Designing an antibody against the phosphocarrier protein HPr

A phenylalanine just past the end of a helix is the only aromatic residue in this largely helical site on HPr, the histidine-containing phosphocarrier protein from Leptospiraceae. The binder is an antibody Fv.

Target sequence: MKQIQLKIREDSTGLHARPASLFVKVAASFPCEIFVIKDDIEVNGKSIMGLMMLALGPGTVFSVKAEGKMEEEALQALETLVVQNFETNAK

Starting design: VH: EVQLVQSGAEVKKPGSSVKVSCKASGGTDPLNTVSWVRQAPGQGLEWMGAILAKFQLANYAQKFQGRVTITADESTSTAYMELSSLRSEDTAVYYCARKELEKKIADYWGQGTLVTVSS VL: NFMLTQPHSVSESPGKTVTISCTRSSGSISSKSVQWYQQRPGSAPTTVIYEKGKRASGVPDRFSGSIDSSSNSASLTISGLKTEDEADYYCQSKESFSTNYIFGGGTKLTVL

Predicted complex (target, then binder):
């Protein structure tokens, strides 16, 4: 089991439907369990409804926990996604 | 065992671009994460950026933001680094590197690609 | 935005122990974010130490990494020094909430 802290960028609009969908898509591609934690509230990181209910706004610090096979790769991918404000280098 | 083979040396003029390739061979899984590092003659190592190939997620050092593009083609197990608006200060050996953390396998480094920028 | 400072060079005799320091200028140094690389002349770098002082595959157990929070530094220690250990050594770290990595300036190890 591994856990890291991440931060929604200050210039973000927060973890609304599109960023949450991208987060879930990346999280679901890994076999490990993934959880997102804010203020002792833990949700399934592979659940879009769970993520949106956390209401992660700009500048919000939260934790991501991964447990199982490929847990380190999962955390690295999710960290990169959050740090890049849910933007991909699609070209 | 994984091997990273990079494209050959290049000589470029100031203002042009260079694209260096890095092919993973050895019959292993997709690229995973590929980092790019350069080393000017007689100087130390400088991190340029990385890509998570599966997700096409790239990030870059601030110094290179706007000039570097890192891409990957999982179908050919090849990563690319393109550096634009070249200057003489960009003369360096460019390395790609791949790390596989869960299997405790050491980093795999390419052999390096010398890019010379001269007028 | 931070710097990693290493001594320019260190030297020691075969069989002895050498320690190479890596001091972070701002922000706390973390063992999870510190890696060490060896580069012999004319060769690509190789990883010797990664997260929490883990040795890369094939690296002898005489190589070890450590963190000193009070001095905000990391150290690479090589005991039983051999002539084949003569190389340049670089530390690397990243900042919290970032995927950017910074290398130290490098240390030339001479085995006399």
């Amino acid at each position: 089991m591994k856990q890291i802290q991440l931060k929604i960028r200050e210039d973000s609009t927060g973890l609304h439907a599109r960023p949450a969908s991208l987060f879930v898509k990346v999280a679901a591609s890994f076999p490990c369990e993934i959880f997102v934690i804010k203020d002792d509230i833990e949700v399934n990181g592979k659940s879009i409804m769970g993520l949106m209910m956390l209401a992660l706004g700009p500048g919000t610090v939260f934790s991501v926990k991964a447990e199982g096979k490929m847990e380190e790769e999962a955390l690295q991918a999710l960290e990169t996604l959050v740090v890049q404000n849910f933007e991909t280098n699609a070209k | 065992e994984v091997q990273l083979v990079q494209s050959g040396a290049e000589v470029k003029k100031p203002g042009s671009s260079v694209k260096v390739s890095c092919k993973a061979s050895g019959g292993t899984d997709p690229l995973n994460t590929v980092s790019w590092v350069r080393q000017a003659p007689g100087q130390g190592l400088e991190w340029m950026g990385a890509i998570l190939a599966k997700f096409q997620l790239a990030n870059y050092a601030q110094k290179f933001q706007g000039r570097v593009t890192i891409t990957a083609d999982e179908s050919t197990s090849t990563a690319y680094m393109e550096l634009s608006s070249l200057r003489s200060e960009d003369t360096a050996v460019y390395y790609c590197a791949r790390k596989e953390l869960e299997k405790k396998i050491a980093d795999y480094w390419g052999q390096g690609t010398l890019v010379t920028v001269s007028s | 935005n931070f710097m990693l400072t290493q001594p320019h060079s260190v030297s020691e005799s075969p069989g002895k122990t050498v320690t190479i320091s890596c001091t972070r200028s701002s922000g706390s140094i973390s063992s999870k974010s510190v890696q060490w690389y060896q580069q012999r002349p004319g060769s690509a770098p190789t990883t010797v130490i990664y997260e929490k002082g883990k040795r890369a595959s094939g690296v002898p157990d005489r190589f070890s990494g450590s963190i000193d929070s009070s001095s905000n530094s990391a150290s690479l220690t090589i005991s039983g020094l051999k002539t084949e250990d003569e190389a340049d050594y670089y530390c690397q770290s990243k900042e919290s909430f970032s995927t950017n990595y910074i290398f130290g300036g490098g240390t030339k190890l001479t085995v006399l």

Every structure and binding effect here comes from computation rather than measurement. Numbering is sequential along each chain. Binder residues are marked heavy-chain or light-chain, and all others belong to HPr. Each variant is built on and compared with the reference, the best design so far, which is initially the starting design.

1. Heavy-chain Glu102, in CDR-H3, only grazes the target's Glu73, so what does reversing its charge with E102R do? The variant scores level with the reference and is set aside. Arginine is just as marginal a contact for Glu73, which suggests too little engagement for charge to matter.

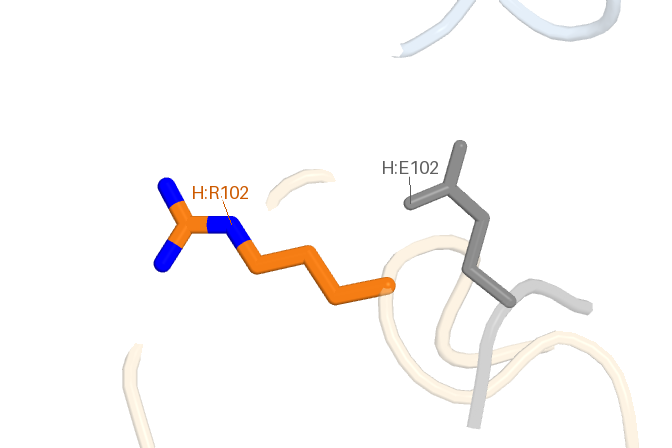
Heavy-chain E102R, with the old side chain gray and the new one orange; target residues, blue in the close-ups, are too distant to appear here. Each close-up shows one of several predicted models, with close polar atoms joined by dashes; only those that persist from model to model count as bonds in the text.

2. Heavy-chain Thr33, in CDR-H1, hydrogen-bonds to Gln76. How does T33F fare? The prediction hardly moves, and threonine stays. The ring rests against Gln76, while light-chain Glu51 gains a salt bridge with Lys2. These contacts may offset the missing hydrogen bond.

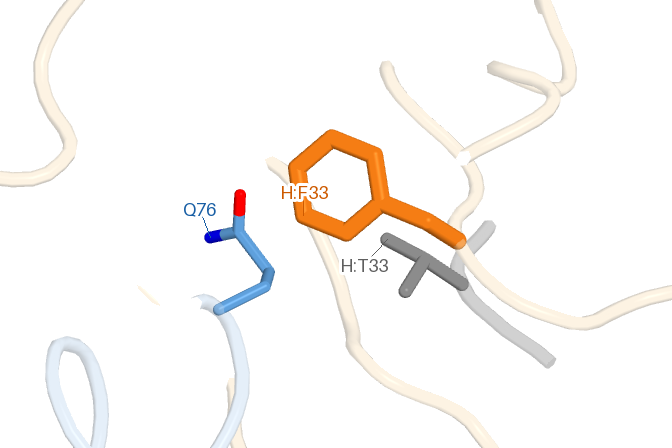
Heavy-chain T33F beside the target's Gln76.

3. Heavy-chain Gln56, in CDR-H2, forms a backbone-to-backbone hydrogen bond with Asn89. What comes of shortening it with Q56S? There is no clear predicted gain or loss, so the reference stands. Serine keeps the bond, which presumably needs no particular side chain, and also touches Ala90.

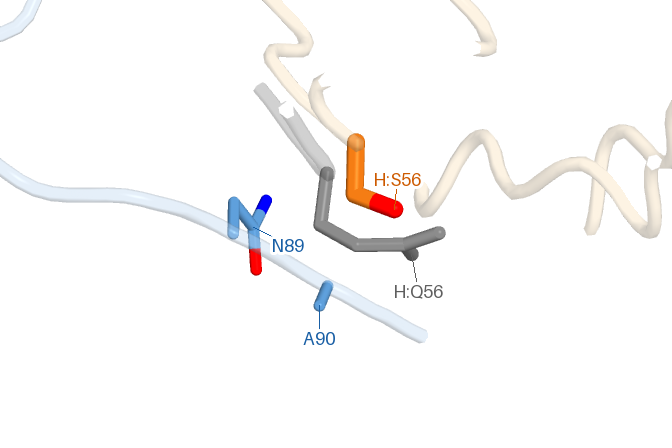
Heavy-chain Q56S with the target's Asn89 and Ala90.

4. Heavy-chain Lys54, in CDR-H2, brushes Ser29. What follows from K54E? This is a predicted loss, and lysine stays. The variant cannot be placed reliably on HPr. A negative charge may be unwelcome here, though lysine's faint contact does not explain the result.

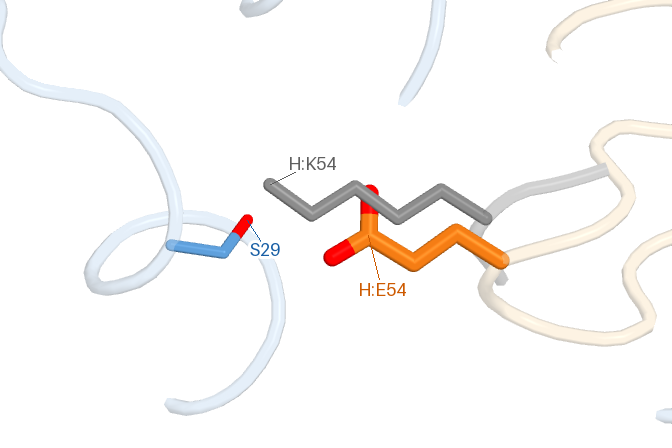
Heavy-chain K54E near the target's Ser29.

5. Back at heavy-chain Gln56 and its backbone bond to Asn89, what does the shorter amide of Q56N do? It scores about the same as the reference and is not kept. Asparagine retains the bond, adds another to the Asn89 backbone and lies against that residue. Losses elsewhere may cancel this: heavy-chain Asn59 leaves Gln84, and heavy-chain Ile70 loses its backbone hydrogen bond to Asn89.

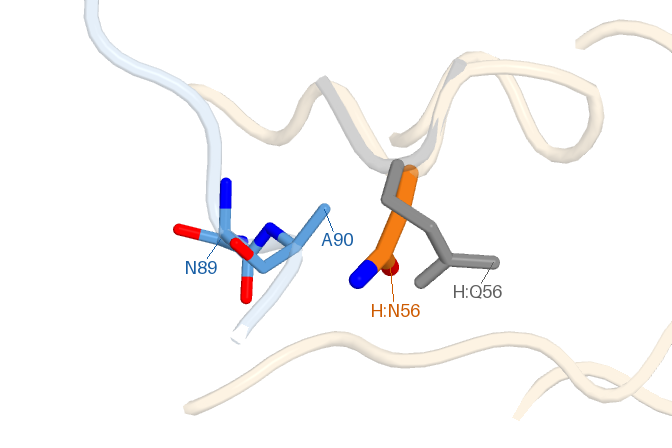
Heavy-chain Q56N with the target's Asn89 and Ala90.

6. Light-chain Phe97, in CDR-L3, lies against Gln5, Leu6, Lys7 and Val61. Does adding a hydroxyl through F97Y matter? The result is roughly a tie, and phenylalanine stays. Tyrosine meets the same neighbours, apparently finding no partner for its hydroxyl. Heavy-chain Asn59 again loses Gln84, and heavy-chain Ile70 its bond to Asn89.

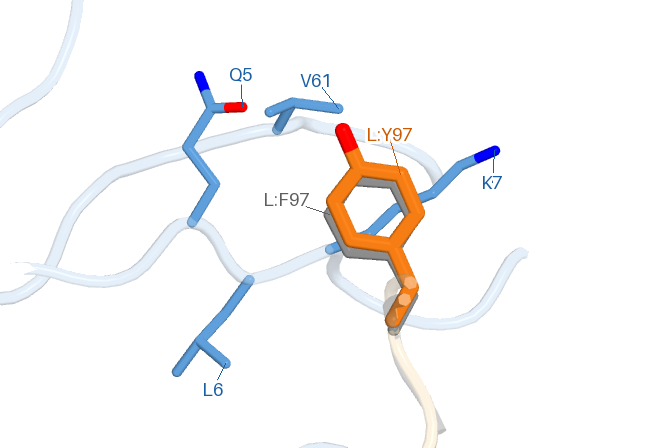
Light-chain F97Y among the target's Gln5, Leu6, Lys7 and Val61.

7. Light-chain Ser98, in CDR-L3, has only glancing contact with Glu79 and Val83. What happens when S98G removes its side chain? The variant scores below the reference and is dropped. No dependable binding arrangement emerges, perhaps because glycine makes the loop too flexible.

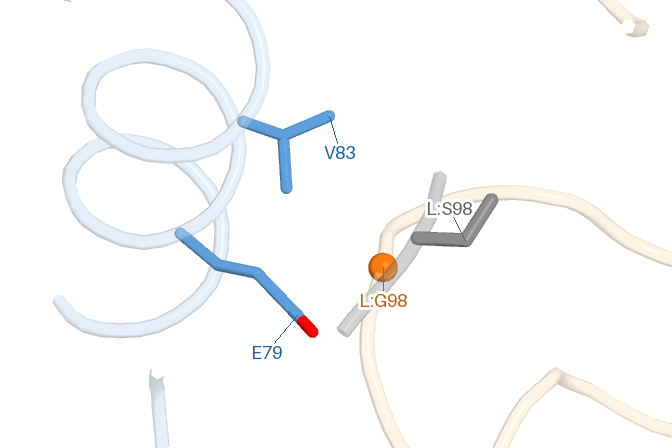
Light-chain S98G near the target's Glu79 and Val83.

8. What if light-chain Ser98, at the fringe of Glu79 and Val83, grows through S98I? The change brings a predicted loss, so serine stays. The antibody's placement is again uncertain. With smaller and bulkier replacements both losing, a small polar residue may best support the loop's shape, although the contacts alone cannot show this.

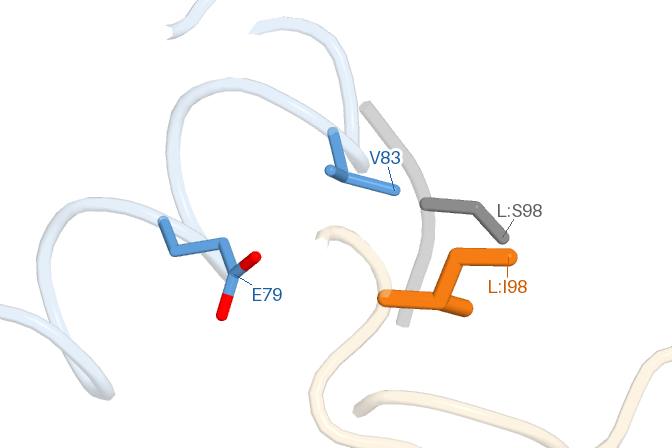
Light-chain S98I near the target's Glu79 and Val83.

9. Light-chain Lys94, in CDR-L3, forms a salt bridge with Glu79. How does K94D compare? It scores below the reference and is discarded. No trustworthy complex is predicted, plausibly because aspartate faces an acidic helix with a negative charge of its own.

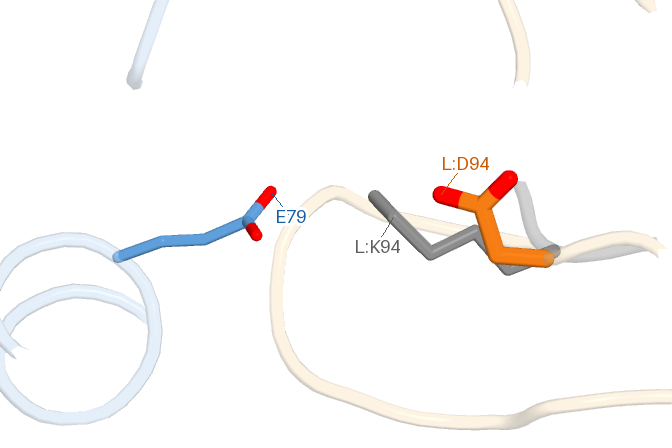
Light-chain K94D, overlaid on the reference pose, with the target's Glu79.

10. Light-chain Thr99, in CDR-L3, nestles against Glu79, Thr80 and Val83. What is the effect of T99D? A predicted loss leaves threonine in place. The modelled antibody finds no convincing position. Aspartate probably repels Glu79, and it lacks the methyl group that suits a neighbour like Val83.

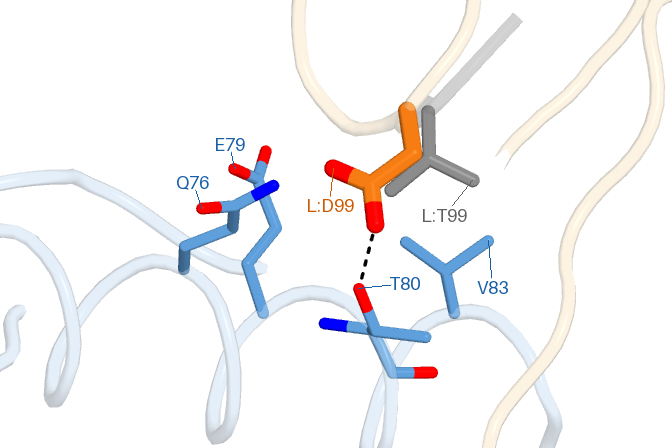
Light-chain T99D with the target's Gln76, Glu79, Thr80 and Val83.

11. What happens when K94Y replaces light-chain Lys94, the salt-bridge partner of Glu79, with a neutral aromatic residue? The variant scores above the reference and takes its place. Tyrosine hydrogen-bonds to Glu72, and the antibody shifts on HPr. Light-chain Tyr101 gains a hydrogen bond to Gln76, and heavy-chain Gln56 settles against Asn89. Heavy-chain Phe55 trades Phe30 and Ala77 for Lys25, while heavy-chain Leu52 also leaves Ala77. The salt bridge thus seems dispensable if the replacement, unlike aspartate, can donate a hydrogen bond to the acidic helix.

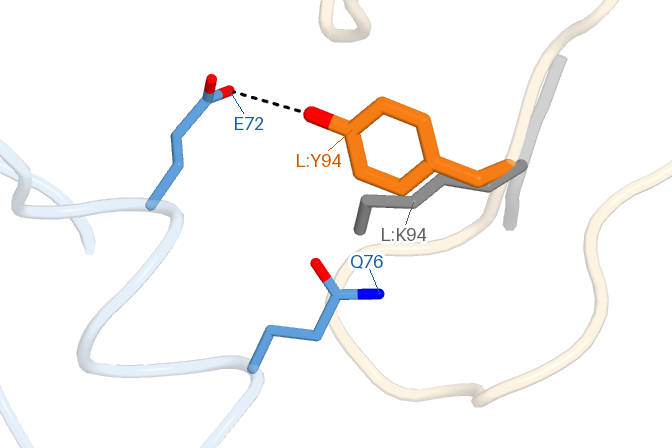
Light-chain K94Y, with the old binder overlaid on the new pose, beside the target's Glu72 and Gln76.

12. Heavy-chain Phe55, in CDR-H2, now rests on Lys25, Val26 and Ser29. What does F55H bring? The predicted gain is large, and this variant becomes the reference. Histidine keeps contact with Lys25 and Val26 and hydrogen-bonds to Ser29, against which heavy-chain Lys54 now sits. A smaller, polar ring probably matches this partly polar patch better.

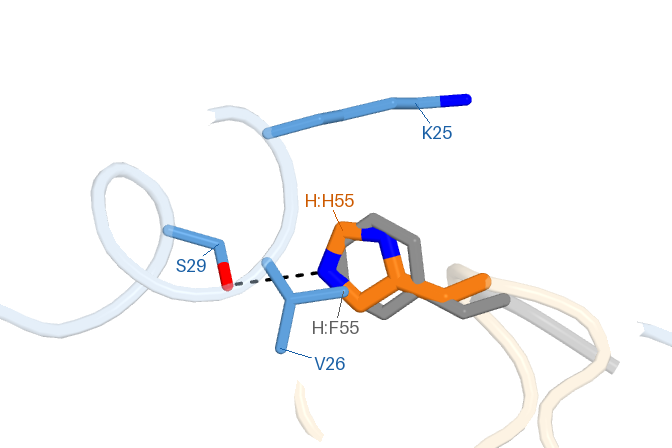
Heavy-chain F55H with the target's Lys25, Val26 and Ser29.

13. Heavy-chain Asn59, in CDR-H2, now leans on Thr80. How does lengthening it with N59Q turn out? The variant scores far below the reference and is rejected. Its position on HPr is unresolved, so the cause is uncertain, but the extra methylene may crowd a close fit.

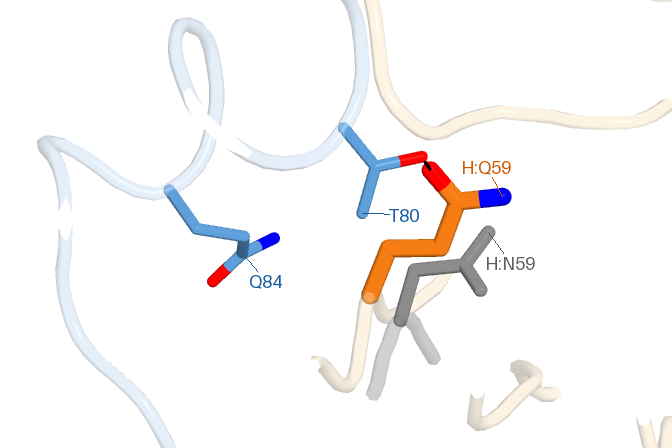
Heavy-chain N59Q near the target's Thr80 and Gln84.

14. Light-chain Phe97 now hydrogen-bonds to Glu79 through its backbone. What does swapping the ring for a branched side chain, F97L, do? It causes a large predicted loss, and phenylalanine remains. Leucine keeps the backbone bond, and light-chain Ser33 even gains a hydrogen bond to Glu72, so the contacts leave the loss unexplained. Since tyrosine is tolerated in the earlier pose, an aromatic ring may help shape the loop.

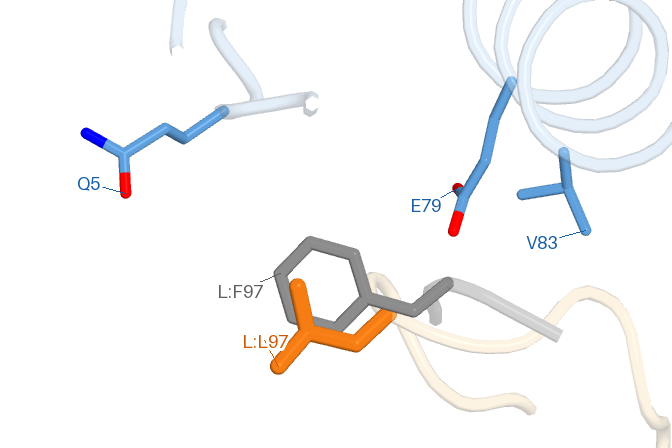
Light-chain F97L with the target's Gln5, Glu79 and Val83.

15. Light-chain Lys32, in CDR-L1, has no consistent contact with HPr. What results from K32H? A predicted gain makes this the new reference. Histidine only skims Lys2, Glu72 and Gln76, but the backbones of light-chain Ser31 and light-chain Ser33 gain hydrogen bonds to Lys2 and Glu72, respectively. Heavy-chain Leu101 moves from Glu73 to Met70. The benefit looks indirect: removing a positive charge near Lys2 may let the loop approach.

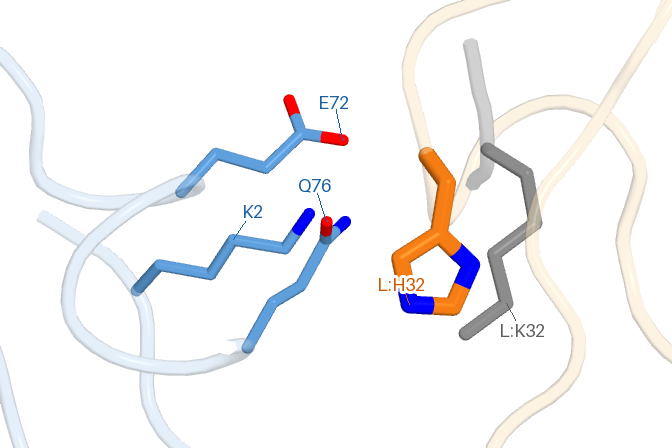
Light-chain K32H with the target's Lys2, Glu72 and Gln76.

The best design combines light-chain K94Y, heavy-chain F55H and light-chain K32H. It scores far above the starting design, and its interface is predicted with confidence.

Final design: VH: EVQLVQSGAEVKKPGSSVKVSCKASGGTDPLNTVSWVRQAPGQGLEWMGAILAKHQLANYAQKFQGRVTITADESTSTAYMELSSLRSEDTAVYYCARKELEKKIADYWGQGTLVTVSS VL: NFMLTQPHSVSESPGKTVTISCTRSSGSISSHSVQWYQQRPGSAPTTVIYEKGKRASGVPDRFSGSIDSSSNSASLTISGLKTEDEADYYCQSYESFSTNYIFGGGTKLTVL

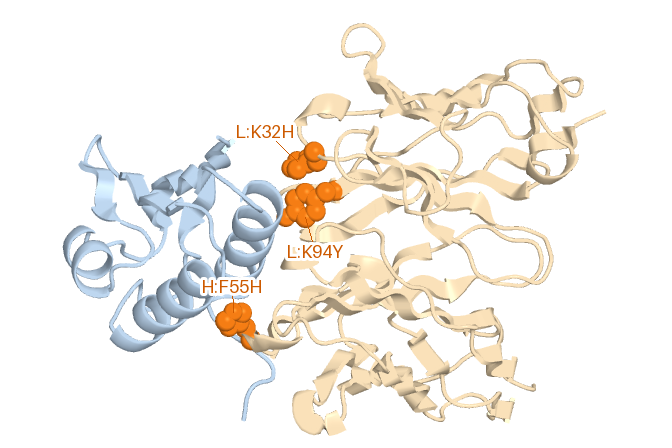
The final complex, with HPr pale blue, the antibody pale orange and the changed side chains as orange spheres.

Along the target's acidic helix, the predictions favor neutral hydrogen-bonding side chains. In the final complex, light-chain Tyr94 lies against Gln76 and bonds to Glu79 rather than Glu72, light-chain Tyr101 bonds to Gln76, and light-chain Ser33 bonds to Glu72. Histidine is preferred to lysine at light-chain position 32. Compact residues, light-chain Thr99 and heavy-chain Asn59, fit against Thr80.

Around Ser29 and Phe30, the predictions favor a polar ring at heavy-chain position 55, the source of the largest single gain. Nonpolar contact comes from heavy-chain leucines, untested here: those at 31 and 101 cover Phe30 and Met70, and the one at 57 meets Thr80 and Leu81. Heavy-chain position 56 holds Asn89 by its backbone and, in the starting pose, accepts shorter polar side chains.

The predictions disfavor acidic residues at heavy-chain position 54 and light-chain positions 94 and 99, glutamine at heavy-chain position 59, and glycine or isoleucine in place of light-chain Ser98. At light-chain position 97, they favor keeping an aromatic ring.